The target was a response regulator transcription factor from Bacillota.

Target sequence: MTKILFVDDDERYQTVIKELLEVEGYTVVTAMNVASGLELYKNSKFDLVISDLKMETFDGLQFLQMIRKYNKQAKVIILTNSESPRDELRGLDLEASEYINKTTEIDIMLKRIERVLMMDVDAQPKREILRSNFEDLSLDLRNFRVKKNDVEYNLTQTEFNVLAYLMKNKNEVVSRETILEAVWNVSGTLGDIRAVDTYVKRIRSKLRISSIFTVRGVGYEWVEK

Starting minibinder sequence: SSGASDAQFFQIFAKLIDYADKKFRREVRDARRAGDTALEARLVASFWGFLVRVNSVFFPEKSAAEIEAMATRYVESALRKVQ

This is the structural model for those sequences.
């Protein structure tokens, strides 16, 4: 289960965002200030840190820097009500994973959080496009867009993630268990690995592609010549 | 402080309630179409509990009983809107 540290000195807002994220299936631990947030971060593993920008004593970007001393690959979102372009540029310069205004529509905020959680930190600086010339298919990993024959297709987040995972591991057979763990974030679960089969069928049907090969008793392979 | 103004805070509250309401109604609709009455009961209880917790934050002057009554009325209204 994905574990999030949320630091914000407004108790009401903290409660509301915690409730929202828990409705979405995240485990959320909260802190009222940078000092307690840092202590929690040091004593537990978190998949994501979300921090308010403007807090007393230390701000969220100083918190980001402190966290990065313990984990250079830490995923950190700055969530703020600031309208300052200078603060946003400062966040980009310090390589925050995302900078989100508190007035952002909730669906968009949740999508951006999900995207950050799925990012490969080593590939963060570049827009990544996965391509299949044979299928005339392109995946924009940053914006979650799929185009085939120059037509944009509407995949669910899970469908996109399964497709992207297979294409990233092209010409390698990937077990259903491995796909389940990588895409559903469920380690060692008794979850139904047949969900992988369902999503592969949906991807094949929606995109009418032939590059996903079934390896009976083992898993799936994106075969590209 | 980096807290939202009261106006911004109530805008966030309204957005959160609207999001949760739409999600709840969709999930109940899907449960009904599947004939899963146990799932519907769990969804109703979960949504009711969410409304109580969130409204307690936004209306701290109201008693627990008042908050629960608000949540119950809201859930009943939302269920009537399920198609």
């Amino acid at each position: 289960m994905t574990k999030i540290l949320f630091v914000d000195d407004d108790e009401r807002y903290q409660t509301v965002i915690k409730e929202l994220l828990e409705v979405e299936g995240y485990t959320v631990v909260t802190a009222m200030n940078v000092a307690s947030g840092l202590e929690l971060y040091k004593n537990s593993k978190f998949d994501l840190v979300i921090s308010d920008l403007k807090m007393e004593t230390f701000d969220g970007l100083q918190f980001l820097q402190m966290i990065r001393k313990y984990n250079k690959q830490a995923k950190v979102i700055i969530l703020t009500n600031s309208e300052s372009p200078r603060d946003e540029l400062r966040g980009l310069d310090l390589e925050a994973s995302e900078y989100i205004n508190k007035t952002t529509e909730i669906d968009i905020m949740l999508k951006r959080i999900e995207r950050v959680l799925m990012m490969d930190v080593d590939a963060q600086p570049k827009r990544e496009i996965l391509r299949s010339n044979f299928e005339d298919l392109s995946l924009d990993l940053r914006n979650f867009r799929v185009k085939k024959n120059d037509v944009e297709y509407n995949l669910t987040q899970t469908e996109f993630n399964v497709l992207a995972y297979l294409m990233k591991n092209k010409n390698e057979v990937v077990s259903r268990e491995t796909i389940l763990e990588a895409v559903w974030n469920v380690s060692g679960t008794l979850g139904d690995i047949r969900a992988v089969d369902t999503y592969v069928k949906r991807i094949r049907s929606k995109l009418r592609i032939s590059s996903i090969f079934t390896v009976r008793g083992v898993g799936y392979e994106w075969v590209e010549k | 402080s980096s807290g939202a103004s009261d106006a911004q805070f109530f805008q966030i509250f309204a957005k959160l309630i609207d999001y949760a309401d739409k999600k709840f109604r969709r999930e109940v609709r899907d449960a009904r179409r599947a004939g899963d009455t146990a799932l519907e009961a769990r969804l109703v209880a979960s949504f009711w509990g969410f409304l109580v917790r969130v409204n307690s934050v936004f209306f701290p002057e109201k008693s627990a009983a008042e908050i629960e009554a608000m949540a119950t009325r809201y859930v009943e209204s939302a269920l009537r809107k399920v198609q």

All structures and outcomes described here were computed rather than measured, so they are plausible but unconfirmed predictions.

## Ala4 to leucine

The first variant put leucine in place of Ala4, a binder loop residue that only grazed the target's Asp10 and Asn81. It came out ahead in the prediction and became the running best. Leu4 rested against the target's Tyr13, Asn81 and Lys102, suggesting that the longer nonpolar side chain covered surface beyond alanine's reach.

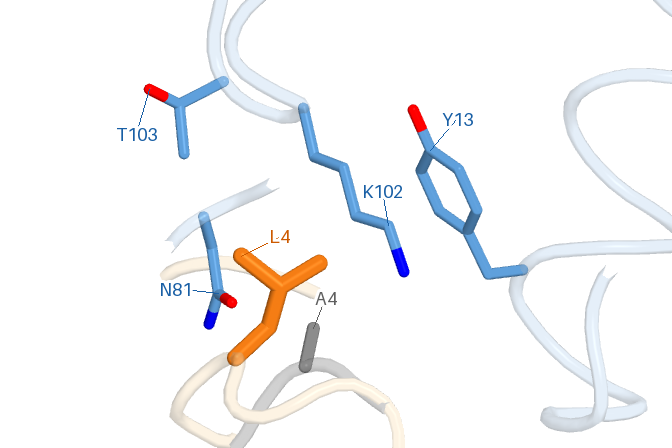
Leucine (orange) in place of Ala4 (gray), with target Tyr13, Asn81, Lys102 and Thr103 in blue. Only one of the repeated predictions is pictured each time, with dashes for its possible hydrogen bonds; the discussion ignores those that don't recur across predictions.

## Arg53 to tyrosine

In the binder's second helix, tyrosine went in place of Arg53, which formed a salt bridge with the target's Glu19. Predicted binding was weaker, so arginine stayed. The tyrosine lay against target Thr15 and Glu19 without the charge pairing. Its broad, rigid ring may have been an awkward fit for this polar patch.

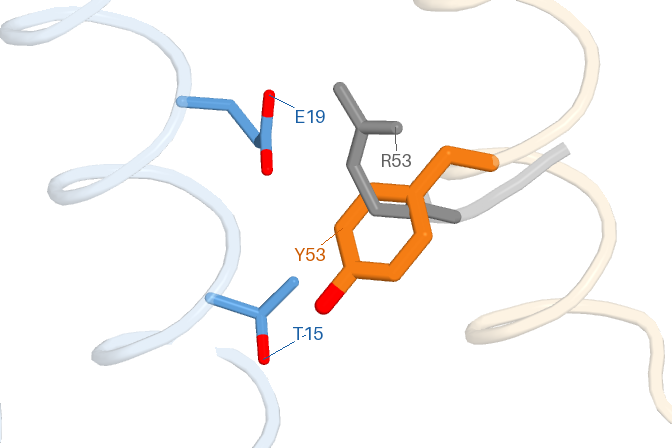
Tyrosine in place of Arg53, with target Thr15 and Glu19.

## Tyr19 to asparagine

Asparagine was tried in place of Tyr19, a first-helix residue that touched the target's Leu20, Ile106 and Leu110 and hydrogen-bonded to its Glu24. This variant fell behind the running best in the prediction. Asn19 only brushed target Leu20 and Asp107, and the salt bridge from binder Lys15 to target Glu105 disappeared. Asparagine was probably too short and polar to cover the hydrophobic patch.

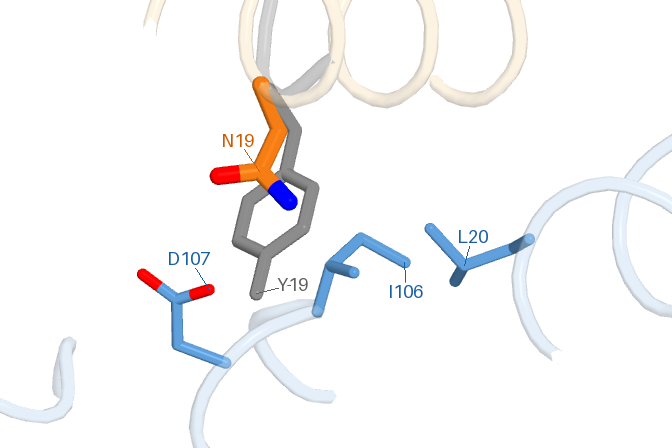
Asparagine in place of Tyr19, with the old binder overlaid on the new pose beside target Leu20, Ile106 and Asp107.

## Phe50 to aspartate

The next swap put aspartate in place of Phe50, whose ring reached from the second helix to the target's Glu19 and Val23. It was expected to hurt and was dropped. The variant could not be placed reliably on the target, leaving its contacts unknown. Losing a nonpolar ring and adding negative charge near Glu19 were both plausible causes.

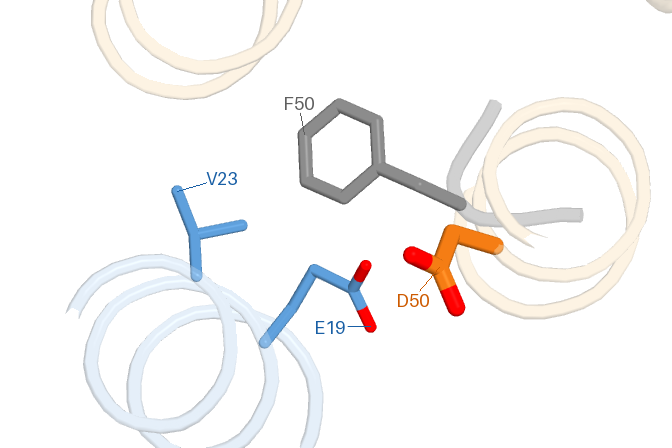
Aspartate in place of Phe50, with target Glu19 and Val23.

## Lys23 to glutamate

Glutamate went in place of Lys23, which leaned on the target's Val23 from the first helix. The prediction put this variant behind, and lysine remained. Glu23 made no lasting contact with the target. It offered a shorter hydrocarbon stem than lysine, and the target's nearby Glu24 may have repelled it.

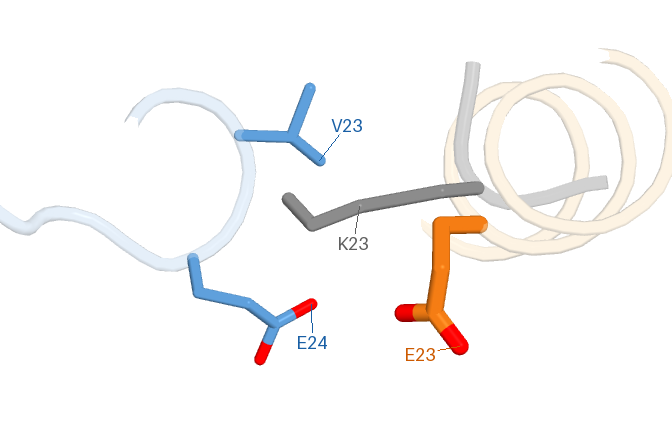
Glutamate in place of Lys23, with target Val23 and Glu24.

## Leu16 to arginine

Also in the first helix, arginine was tried in place of Leu16, which sat against the target's Val16 and Leu20. Predicted binding was far weaker, and the swap was discarded. No dependable pose emerged, but a long, charged side chain would likely have been hard to accommodate against these nonpolar residues.

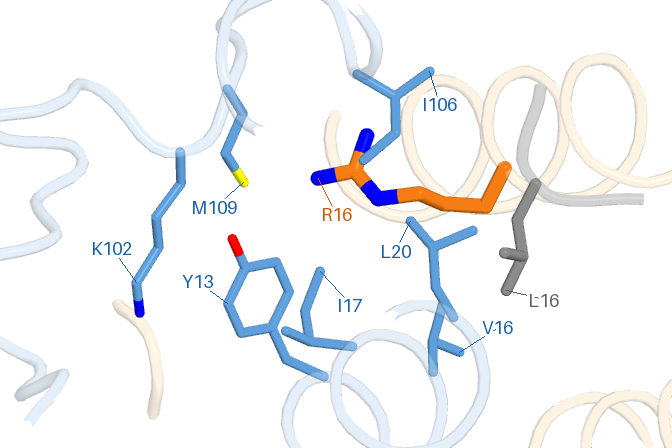
Arginine in place of Leu16, with target residues including Val16, Leu20 and Ile106.

## Val57 to glutamate

This variant had glutamate in place of Val57, a second-helix residue touching the target's Arg12 and Thr15. It came out about level in the prediction, so valine stayed. Glu57 kept only Thr15, and binder Ser2 lost its packing against target Asp10. Meanwhile, binder Ile12 reached target Lys102, binder Val54 reached target Val16, and binder Lys15 hydrogen-bonded to the target's Thr103 backbone. The gains and losses may have cancelled.

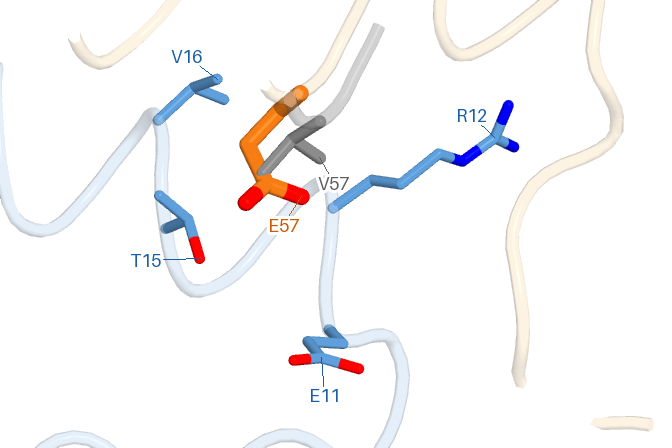
Glutamate in place of Val57, with target Glu11, Arg12, Thr15 and Val16.

## Ser1 to histidine

At the binder's N-terminus, histidine went in place of Ser1, which skimmed the target's Asp9. Predicted binding was essentially unchanged, and serine was retained. His1 made a backbone hydrogen bond to Asp9, while binder Phe9 gained contact with target Val16. A backbone bond needs no particular side chain, perhaps explaining why histidine added little.

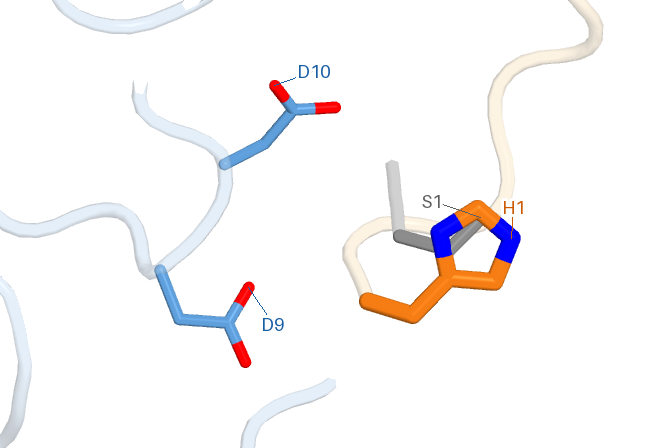
Histidine in place of Ser1, with target Asp9 and Asp10.

## Ile12 to valine

Valine was put in place of Ile12, a first-helix residue in only glancing contact with the target's Val16 and Lys102. Predicted binding was stronger, and Val12 joined Leu4 in the running best. The binder shifted, settling Val12 against target Tyr13 and Thr103, and Leu4 gained backbone hydrogen bonds to target Asp10 and Arg12. Binder Ser2 let go of Asp10, and binder Phe9 traded target Tyr13 for Val16. The benefit may have come from this reseating as a whole.

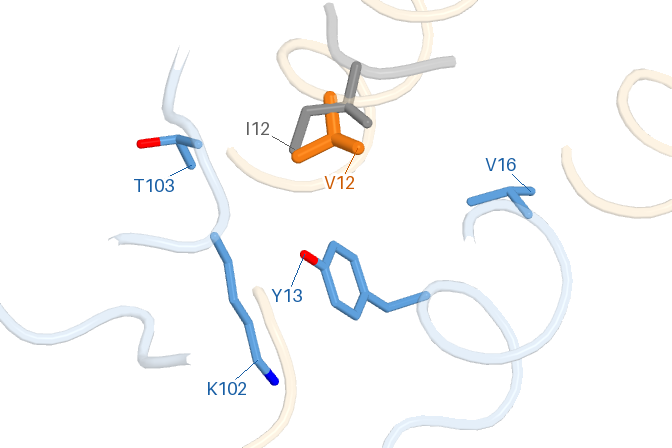
Valine in place of Ile12, with target Tyr13, Val16, Lys102 and Thr103.

## Phe9 to tyrosine

Tyrosine in place of Phe9 added a hydroxyl to a first-helix ring that touched the target's Arg12 and Val16. The variant came out behind in the prediction and was set aside. Tyr9 hydrogen-bonded to target Asp10 and touched Arg12 and Tyr13, and binder Lys23 and Phe58 picked up contacts. However, binder Leu4 lost its backbone bonds to Asp10 and Arg12, and binder Val12 left target Thr103. Accommodating the larger, more polar ring may have cost more than its hydrogen bond returned.

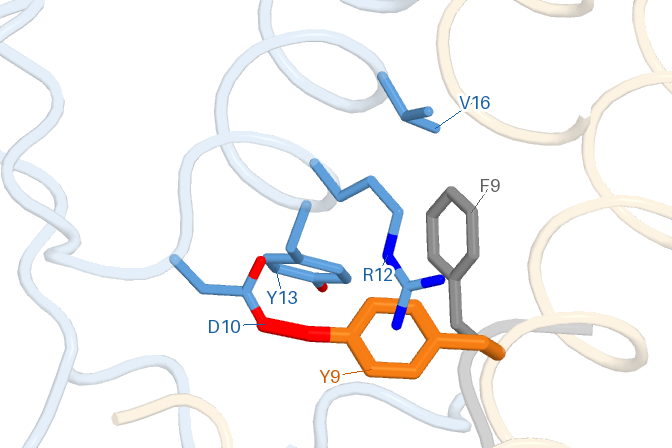
Tyrosine in place of Phe9, with target Asp10, Arg12, Tyr13 and Val16.

## Leu16 to glycine

Glycine was tried in place of Leu16, which by then touched the target's Val16, Leu20 and Ile106. The swap was expected to help and was carried forward. Gly16 scarcely reached Leu20 and Ile106, and the pose shifted again. Binder Ser2 regained target Asp10 while losing a backbone bond to Asn81, binder Phe9 recovered target Tyr13, and binder Leu4 lost its backbone bonds to Asp10 and Arg12.

These contacts did not clearly explain the result. Glycine usually destabilizes a helix, but removing the side chain may have let this one sit more comfortably on the target.

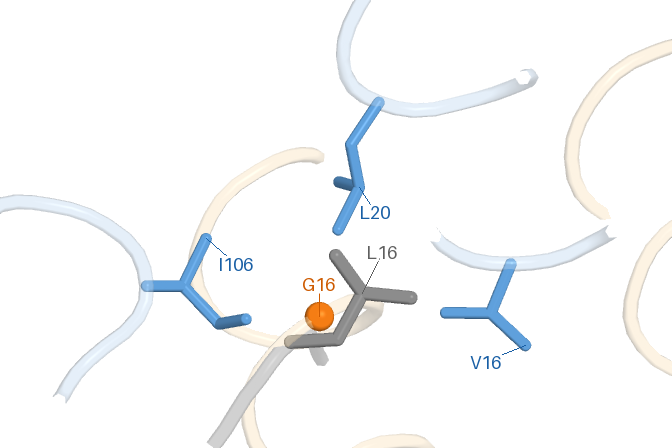
Glycine in place of Leu16, with target Val16, Leu20 and Ile106.

## Lys23 to tyrosine

Tyrosine went in place of Lys23, which still rested on the target's Val23. Predicted binding weakened, so the running best kept lysine. Tyr23 also touched Val23, but binder Phe50 no longer did, and contacts were reshuffled at binder Phe9, Val12 and Tyr19. The new ring may have displaced a useful neighbor from the same patch.

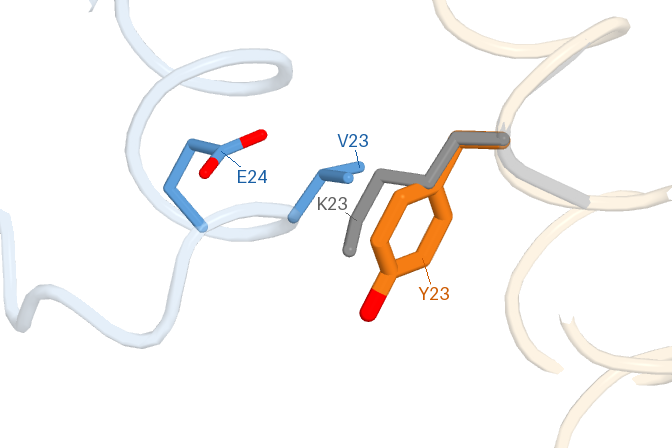
Tyrosine in place of Lys23, with the old binder overlaid on the new pose beside target Val23 and Glu24.

## Phe9 to leucine

This variant put leucine in place of Phe9, then in contact with the target's Arg12, Tyr13 and Val16. It moved ahead in the prediction and became the running best. Leu9 nestled against target Asp10 and Tyr13. Binder Val12, Tyr19 and Val57 gained contact with target Val16, Leu20 and Glu11, respectively, although binder Gln8 left target Thr103. A smaller nonpolar side chain probably let both helices fit more closely.

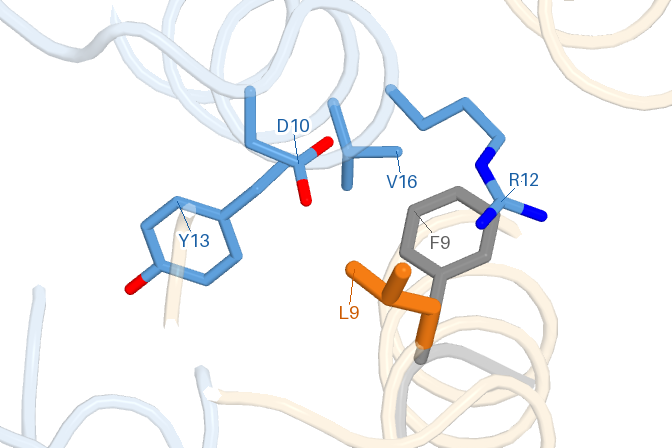
Leucine in place of Phe9, with target Asp10, Arg12, Tyr13 and Val16.

## Val12 to leucine

Leucine was next tried in place of Val12, which lay against the target's Tyr13 and Val16. The prediction was roughly a tie, and valine stayed. Leu12 kept those contacts and reached target Ile17 and Ile106, while binder Leu9 gained target Arg12. The extra contacts brought no evident advantage, possibly because the added bulk offset them.

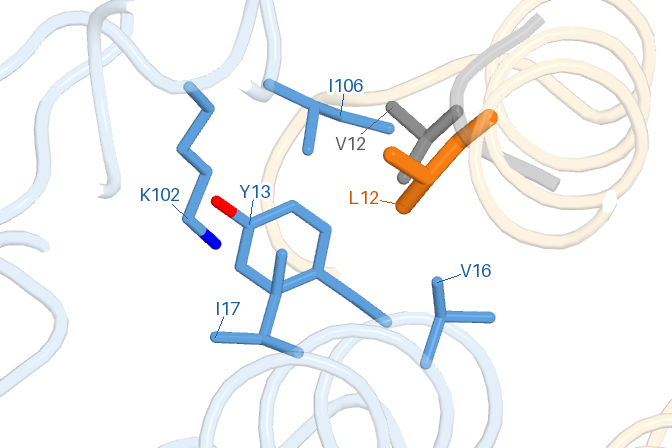
Leucine in place of Val12, with target Tyr13, Val16, Ile17, Lys102 and Ile106.

## Arg53 to threonine

Threonine went in place of Arg53, still salt-bridged to the target's Glu19. Predicted binding hardly changed, and arginine was retained. Thr53 touched Glu19 without the salt bridge. This suggested that the charge pair was dispensable, and that tyrosine's earlier trouble lay in its size or shape.

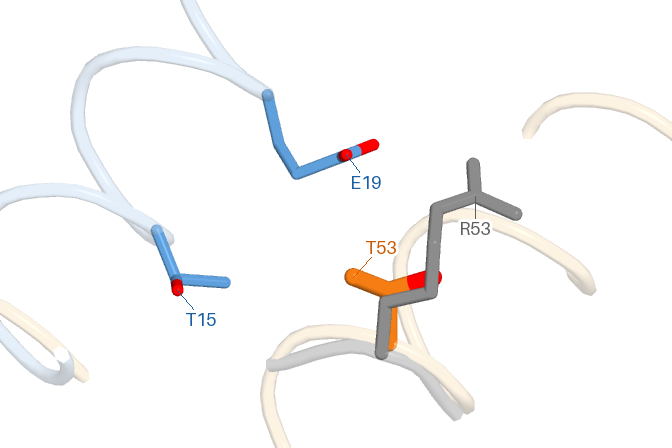
Threonine in place of Arg53, with target Thr15 and Glu19.

## Phe10 to glutamate

Glutamate was put in place of Phe10, a first-helix residue that just brushed the target's Arg12. The swap was expected to be neutral and was not adopted. Glu10 found no consistent partner despite Arg12's opposite charge, so this position probably contributed little to the interface.

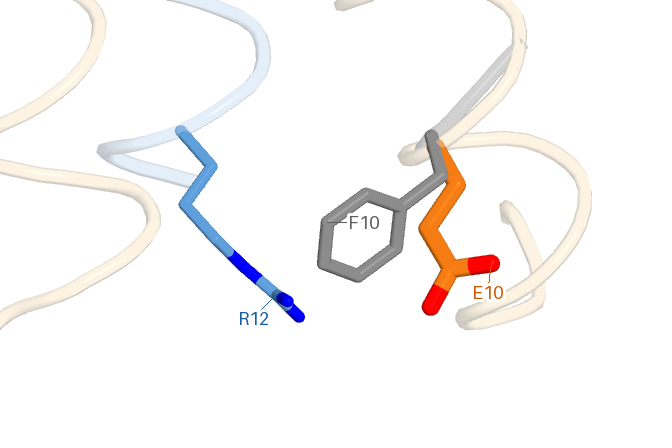
Glutamate in place of Phe10, with target Arg12.

## The overall best

The best design carried leucine in place of both Ala4 and Phe9, valine in place of Ile12 and glycine in place of Leu16. It came out far ahead of the start in the prediction, with a confidently modelled interface.

Final sequence: SSGLSDAQLFQVFAKGIDYADKKFRREVRDARRAGDTALEARLVASFWGFLVRVNSVFFPEKSAAEIEAMATRYVESALRKVQ

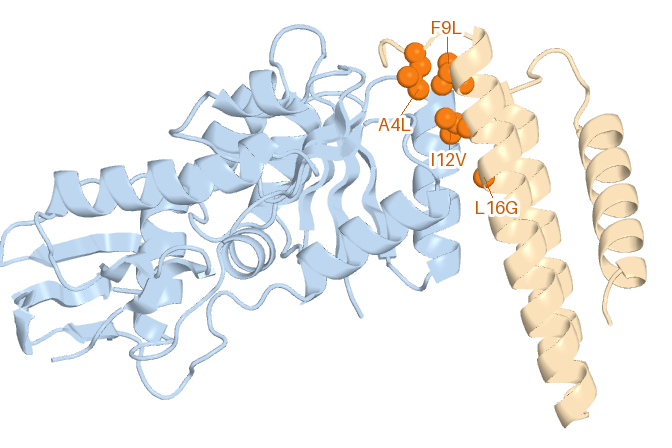
The final complex, with the target pale blue, the binder pale orange and side chains that differ from the start as orange spheres.

## What the predictions favored

Around the target's Tyr13, the predictions favored medium-sized nonpolar side chains: leucine at binder positions 4 and 9, and valine or leucine at 12. At binder position 16, glycine did best of the residues tried. Farther along, they favored aromatic rings, with binder Tyr19 covering target Leu20, Ile106 and Leu110 while hydrogen-bonding to Glu24, and binder Phe50 covering target Glu19, Leu20 and Val23. Lysine was preferred at binder position 23.

Salt bridges from binder Asp6 to target Arg12 and from binder Lys15 to target Glu105 were present but never tested directly. Binder positions 1, 10 and 57 tolerated the swaps tried, and 53 accepted threonine. The predictions argued against tyrosine at 9, 23 or 53, short polar residues at 19 or 50, glutamate at 23 and, most of all, arginine at 16.